# Mutating a minibinder against a Psathyrellaceae membrane protein

The target is a Psathyrellaceae member of the membrane-associated proteins in eicosanoid and glutathione metabolism.

Target sequence, possibly a single domain: MQPGFLTVTIPEDFKYVGAVGVLNLWLLVKQHLDIMYWRGKTGIKYPQMYAEKAEMEASRDAHLFNCAQRCHQNTLENMPFVYVTAIVTGLRYPKLSAALTGAWVIGKWAFTFGYATGEPENRFNKIYAIGGLSLVASGLISTYISLDWLLGDLVRGLF

Starting minibinder: PTPAEREKELNEAADEIADFSLKAMQANADSDAGKEHFKFVVDLMKPVMHGMIKQMIKAEEAAAQ

Computed backbone of the complex, before any changes:
Amino acid sequence: MQPGFLTVTIPEDFKYVGAVGVLNLWLLVKQHLDIMYWRGKTGIKYPQMYAEKAEMEASRDAHLFNCAQRCHQNTLENMPFVYVTAIVTGLRYPKLSAALTGAWVIGKWAFTFGYATGEPENRFNKIYAIGGLSLVASGLISTYISLDWLLGDLVRGLF
Amino acid sequence: PTPAEREKELNEAADEIADFSLKAMQANADSDAGKEHFKFVVDLMKPVMHGMIKQMIKAEEAAAQ
Repeated sequence: MQPGFLTVTIPEDFKYVGAVGVLNLWLLVKQHLDIMYWRGKTGIKYPQMYAEKAEMEASRDAHLFNCAQRCHQNTLENMPFVYVTAIVTGLRYPKLSAALTGAWVIGKWAFTFGYATGEPENRFNKIYAIGGLSLVASGLISTYISLDWLLGDLVRGLF
Repeated sequence: PTPAEREKELNEAADEIADFSLKAMQANADSDAGKEHFKFVVDLMKPVMHGMIKQMIKAEEAAAQ
């Protein structure tokens, strides 16, 4: 290997990380379709993102539209963290990454179904909590892996 | 559930996730020293996760006042 280049071997089991990532893309499709459905029912048009307070108070359909929007937005807010940690952990521990990231995706499906009931507190459940903690664990493990890549090379250079 | 009960439940779940992660990392270890190294790393993860849970519960209590 020439200086200044990194050669990376992707483990075969990384395919499971990819599969979990694709499952999350289908969650986004579901969430988008939910939003489109409620836009049709409420008549709320682009570019309005959320029903206004008065609209929501006057219409349960507008309330459900806001629940669908909040659910989609919450998923999008997590995705950069999810995919960075899934990839970094997956390059070294692919089955572990698939398990932890998969737990998050399943938790977010449960979160989505809970929010869809129109009772926002239903989005919080044990499956969602396990998914969230799995993501945190993946983040910490990815941090360890990144530090090992950087400091391990430094230490090896000293010896 | 009370904030204390919720914190306890979340800490227990975090410990289970950490222990599962340790077993997966140790399955890739080349030596007994490598297994001990991963145990040390995971043992550091638990108090970090517990601290994050405590801060989350504290923030929820403050928001409820």

All structures and binding effects described here come from prediction rather than measurement.

## p.Phe38Trp

When p.Phe38Trp is introduced, the predicted complex is weaker. Phe38, on the binder's second helix, rests against target Tyr144, while the tryptophan mutant cannot be placed with confidence. The larger ring may not fit, and Phe38 stays.

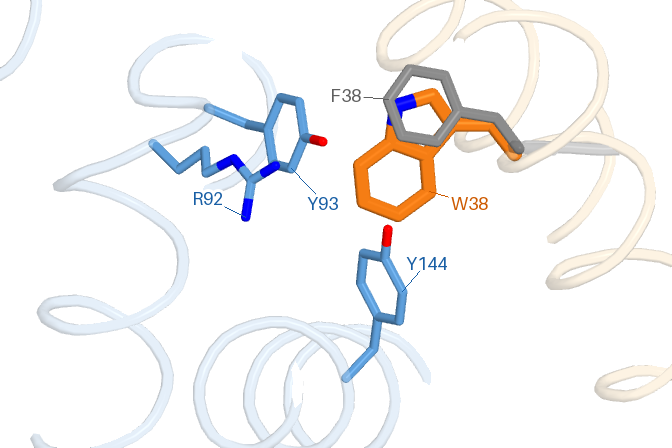
Binder p.Phe38Trp laid onto the earlier pose near target Arg92, Tyr93 and Tyr144, with the old side chain gray, the new one orange and target residues blue. Each close-up shows one of several predicted models, with close polar atoms joined by dashes; some don't hold up in repeat predictions, and the text doesn't count them.

## p.Gly34Glu

With p.Gly34Glu, the binder is predicted to grip the target far better. Neither residue makes a steady target contact, so contacts don't explain the gain. Replacing flexible glycine may stabilize the second helix. This mutant becomes the best design so far.

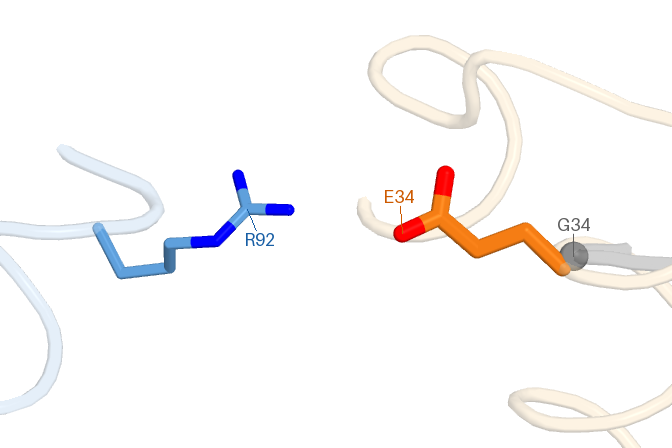
Binder p.Gly34Glu with target Arg92.

## p.Val41Met

The p.Val41Met mutant is a predicted step back from the best design so far. Both side chains reach target Tyr144 from the second helix, but binder Met49 loses its contact with target Ala137. The longer methionine may disturb nearby packing, and Val41 stays.

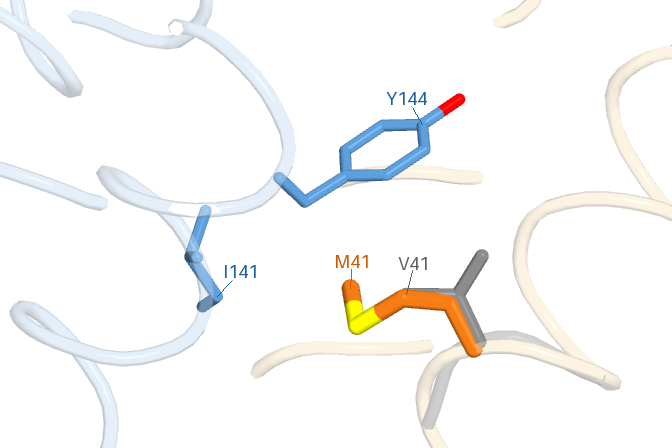
Binder p.Val41Met with target Ile141 and Tyr144.

## p.Phe20Lys

If the binder acquires p.Phe20Lys, the complex is expected to be far less stable. Phe20, on the first helix, covers target Leu96 and Ala99, and the mutant has no reliable pose. A charged lysine probably suits this greasy patch poorly, and it is dropped.

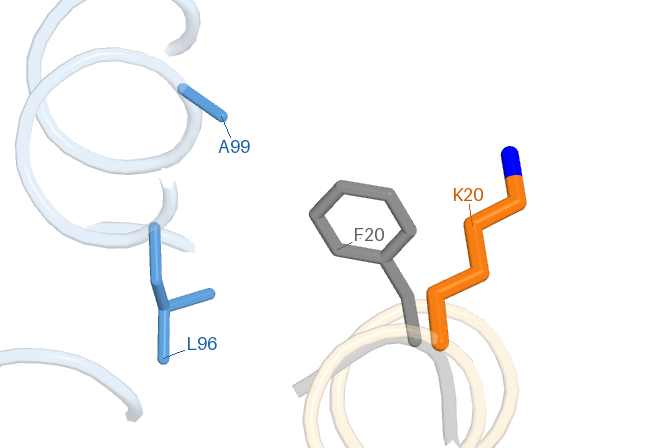
Binder p.Phe20Lys laid onto the earlier pose, with target Leu96 and Ala99.

## p.Ala24Thr

For p.Ala24Thr, predicted binding is much lower. Alanine and threonine both touch target Leu96, so the contacts alone give no reason. Threonine's branched, polar side chain may crowd a snug spot or strain the first helix. Ala24 stays.

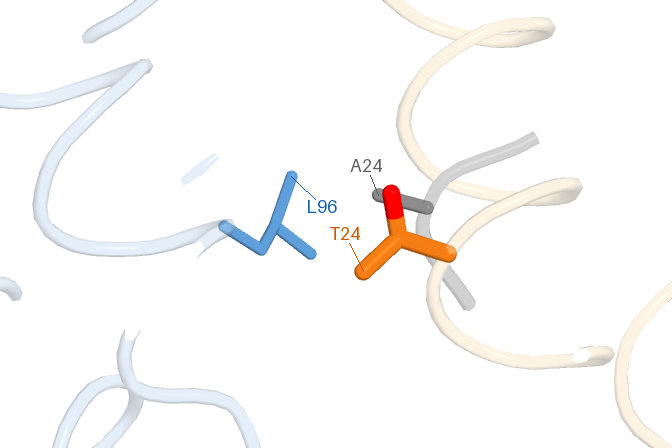
Binder p.Ala24Thr with target Leu96.

## p.Leu10Phe and p.Phe20Val

When p.Leu10Phe and p.Phe20Val enter the first helix together, the modelled complex is far weaker. Beforehand, Leu10 grazes target Ala129 and Leu133 while Phe20 lies on target Leu96 and Ala99; afterward, no convincing pose emerges. Losing the ring at 20 is a plausible cause, given the lysine result, but the two effects cannot be separated. Neither mutation is kept.

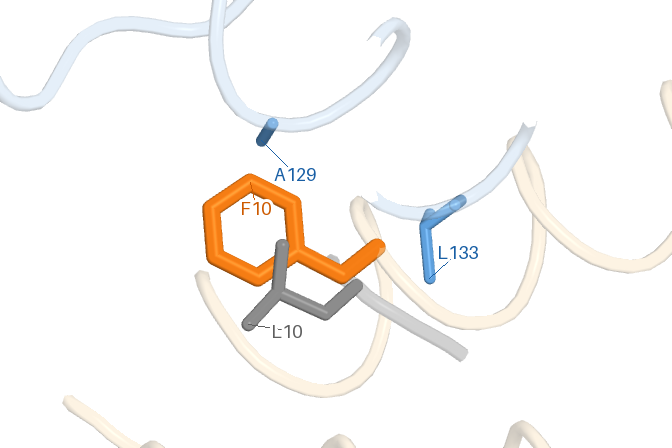
Binder p.Leu10Phe with target Ala129 and Leu133.

## p.Phe38Leu

With p.Phe38Leu, the binder is predicted to hold the target better. Leucine keeps the contact with target Tyr144. Meanwhile, binder Met25 gains contacts with target Leu96 and Ile141, and binder Glu34 forms a salt bridge with target Arg92. A smaller hydrophobic residue may let the helices settle closer, which would also fit tryptophan's poor showing. This is now the best design so far.

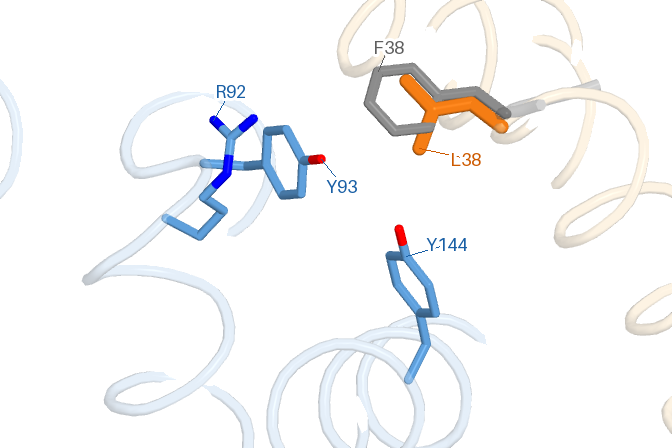
Binder p.Phe38Leu with target Arg92, Tyr93 and Tyr144.

## p.Leu10Val

The p.Leu10Val mutant is about level with the best design so far in predicted binding. Where leucine only brushes target Ala129 and Leu133, valine packs against Leu133, as binder Ala14 now does too. The added contacts bring no clear benefit, so Leu10 stays.

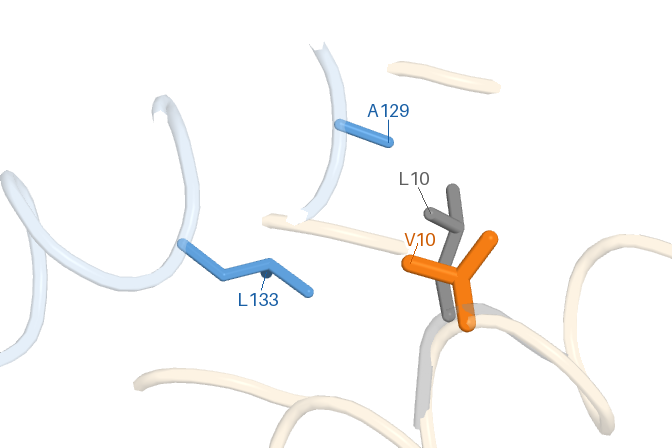
Binder p.Leu10Val with target Ala129 and Leu133.

## p.Ile17Tyr

Should the binder acquire p.Ile17Tyr, the complex is expected to be much less stable. Ile17, on the first helix, nestles against target Leu133 and Ser134, while the mutant's placement is uncertain. There is probably too little room for a large ring with a polar tip. Ile17 is retained.

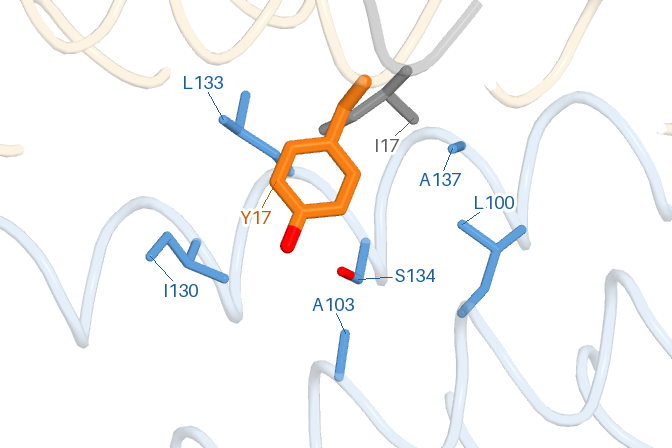
Binder p.Ile17Tyr with target Leu100, Ala103, Ile130, Leu133, Ser134 and Ala137.

## p.Leu38Arg

For p.Leu38Arg, computed binding is lower. Arginine trades leucine's contact with target Tyr144 for packing and a hydrogen bond with target Tyr93. It also puts a positive charge beside target Arg92, whose salt bridge with binder Glu34 disappears. Repulsion and lost hydrophobic packing likely outweigh the new bond, and Leu38 stays.

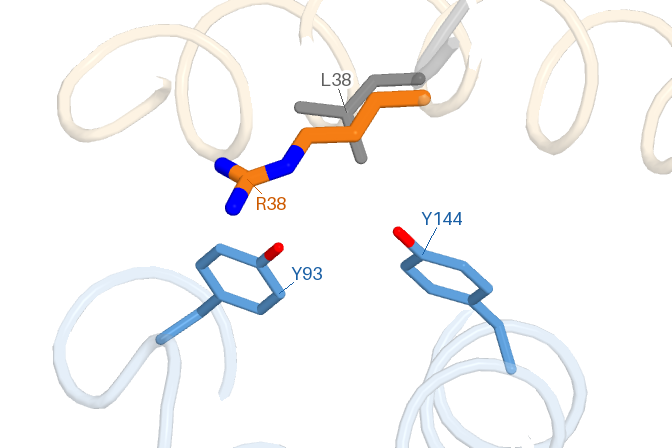
Binder p.Leu38Arg with target Tyr93 and Tyr144.

## p.Ala13Trp and p.Asn28Trp

When p.Ala13Trp and p.Asn28Trp are introduced, the predicted complex is far weaker. The original first-helix residues only skim the target, Ala13 at Leu133 and Asn28 at Arg92 and Tyr93. The mutant finds no dependable binding position. Either tryptophan could be too bulky, and both are dropped.

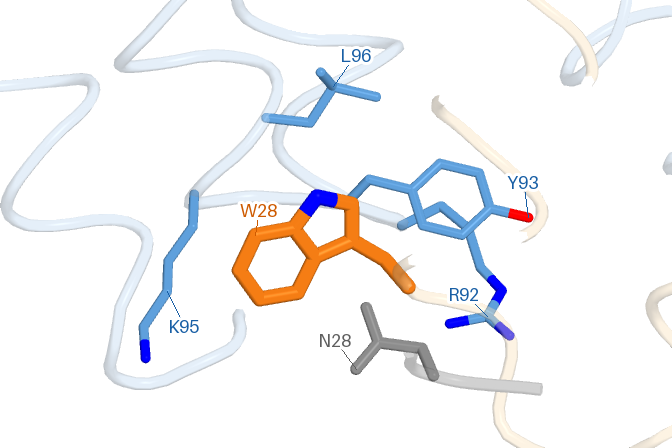
Binder p.Asn28Trp with target Arg92, Tyr93, Lys95 and Leu96.

## p.Glu34Tyr

With p.Glu34Tyr, the binder's predicted grip is about the same. A hydrogen bond to target Tyr144 replaces the salt bridge with target Arg92. One bond may compensate for the other, or what matters at 34 may simply be replacing glycine. Glu34 is kept.

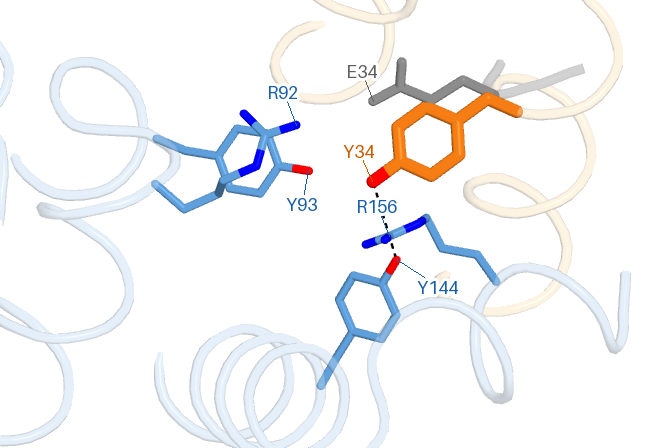
Binder p.Glu34Tyr with target Arg92, Tyr93, Tyr144 and Arg156.

## p.Val41Ser and p.Ile53Ala

Pairing p.Val41Ser with p.Ile53Ala gives essentially no predicted change from the best design so far. On the second helix, Ser41 keeps valine's contact with target Tyr144 but not Phe159, and Ala53 hardly reaches target Leu133, where isoleucine sits firmly. Binder Met49 also loses target Val136.

New contacts may offset those losses: binder Met56 meets target Ala129 and Leu133, and binder Glu60 meets target Phe124. Neither mutation is carried forward.

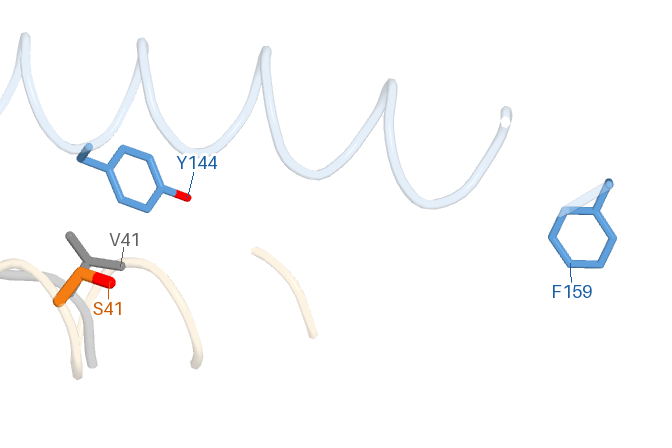
Binder p.Val41Ser with target Tyr144 and Phe159.

## p.Ala14Val and p.Met25Ala

Assuming the first helix acquires p.Ala14Val and p.Met25Ala, the modelled complex is far less stable. Ala14 lightly touches target Leu133, whereas Met25 spans target Tyr93, Leu96, Ile141 and Tyr144. The mutant yields no trustworthy pose. Removing methionine may leave a cavity, though crowding by valine could also contribute. Both mutations are discarded.

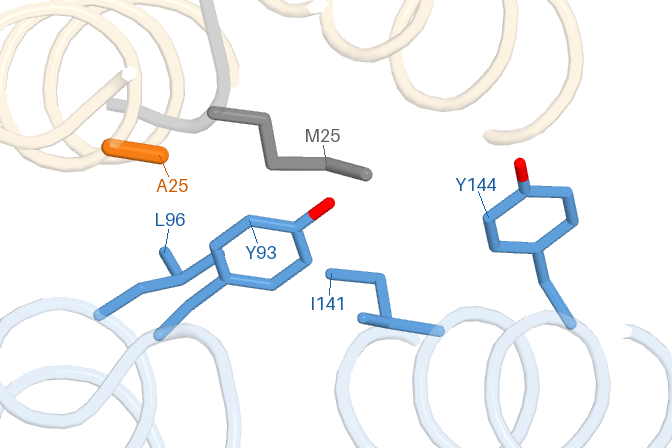
Binder p.Met25Ala with target Tyr93, Leu96, Ile141 and Tyr144.

## p.His37Glu and p.Val48Met

For p.His37Glu with p.Val48Met, predicted binding holds steady. On the second helix, Glu37 preserves histidine's hydrogen bond to target Tyr144, but gives up packing with target Tyr144, Arg156 and Phe159 and sits near the like charge of target Asp148. Met48 touches target Leu140, as valine does. The changes may be individually mild or may cancel, and neither is kept.

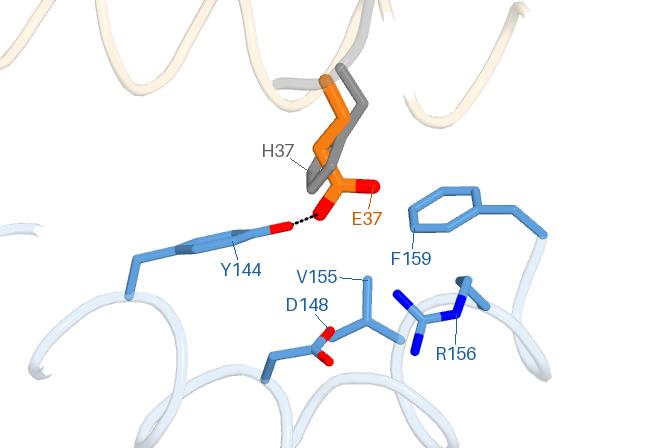
Binder p.His37Glu with target Tyr144, Asp148, Val155, Arg156 and Phe159.

## p.Ala13Ile and p.Phe40Ala

When p.Ala13Ile and p.Phe40Ala are introduced, the predicted complex is tighter. Ala13 scarcely reaches target Leu133, but Ile13 lies against target Lys126, Ile130 and Leu133. On the second helix, position 40 touches target Phe159 with either side chain. Isoleucine's wider hydrophobic reach is a plausible explanation, though neither mutation is tested alone. Both are kept.

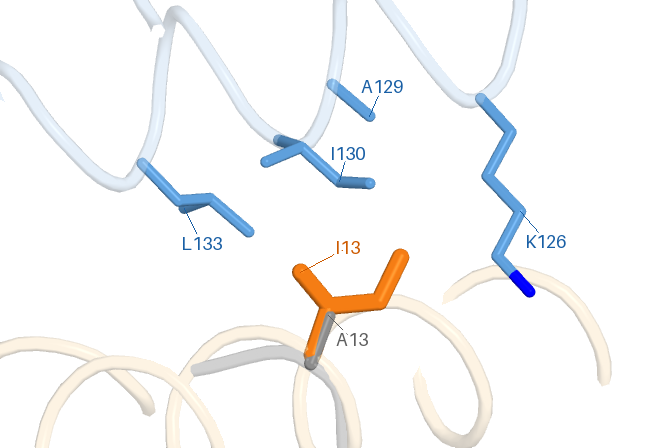
Binder p.Ala13Ile with target Lys126, Ala129, Ile130 and Leu133.

## The resulting design

The best design overall carries p.Ala13Ile, p.Gly34Glu, p.Phe38Leu and p.Phe40Ala. Its interface is confidently modelled, and it is predicted to bind far better than the start.

Final sequence: PTPAEREKELNEIADEIADFSLKAMQANADSDAEKEHLKAVVDLMKPVMHGMIKQMIKAEEAAAQ

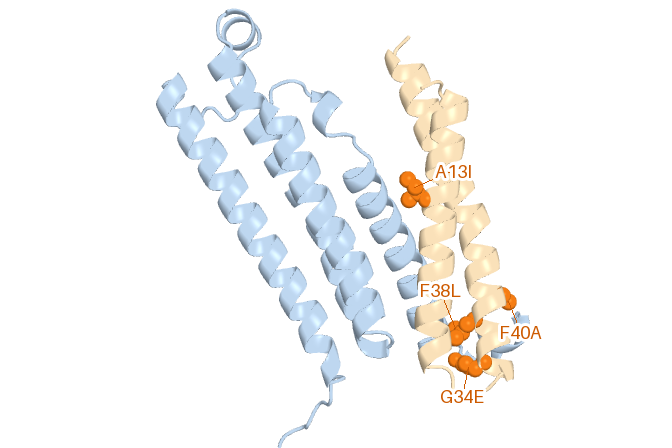
The whole final complex, with the target pale blue, the binder pale orange and side chains that differ from the start as orange spheres.

## What this target wants

The predictions favor two helices presenting a closely fitted hydrophobic face. On the binder's first helix, that means aliphatic Ile17 against target Ile130, Leu133 and Ser134, aromatic Phe20 and small Ala24 against target Leu96, and long Met25 reaching target Tyr93, Leu96, Ile141 and Tyr144. Binder Ile13 extends this face and is favored together with Ala40.

On the second helix, they favor leucine at 38 and a compact residue at 41, both against target Tyr144, which also hydrogen-bonds to binder His37. Binder Met45, Val48, Met49, Met52 and Ile53 cover the target's hydrophobic stretch from Leu133 to Ile141. Glutamate and tyrosine do about equally well at binder position 34, where the final glutamate pairs with target Arg156.

The predictions argue against glycine at binder position 34, tryptophan or arginine at 38, methionine at 41, tyrosine at 17, threonine at 24 and losing the ring at 20. They also disfavor tryptophans at 13 and 28 together, and valine at 14 combined with alanine at 25.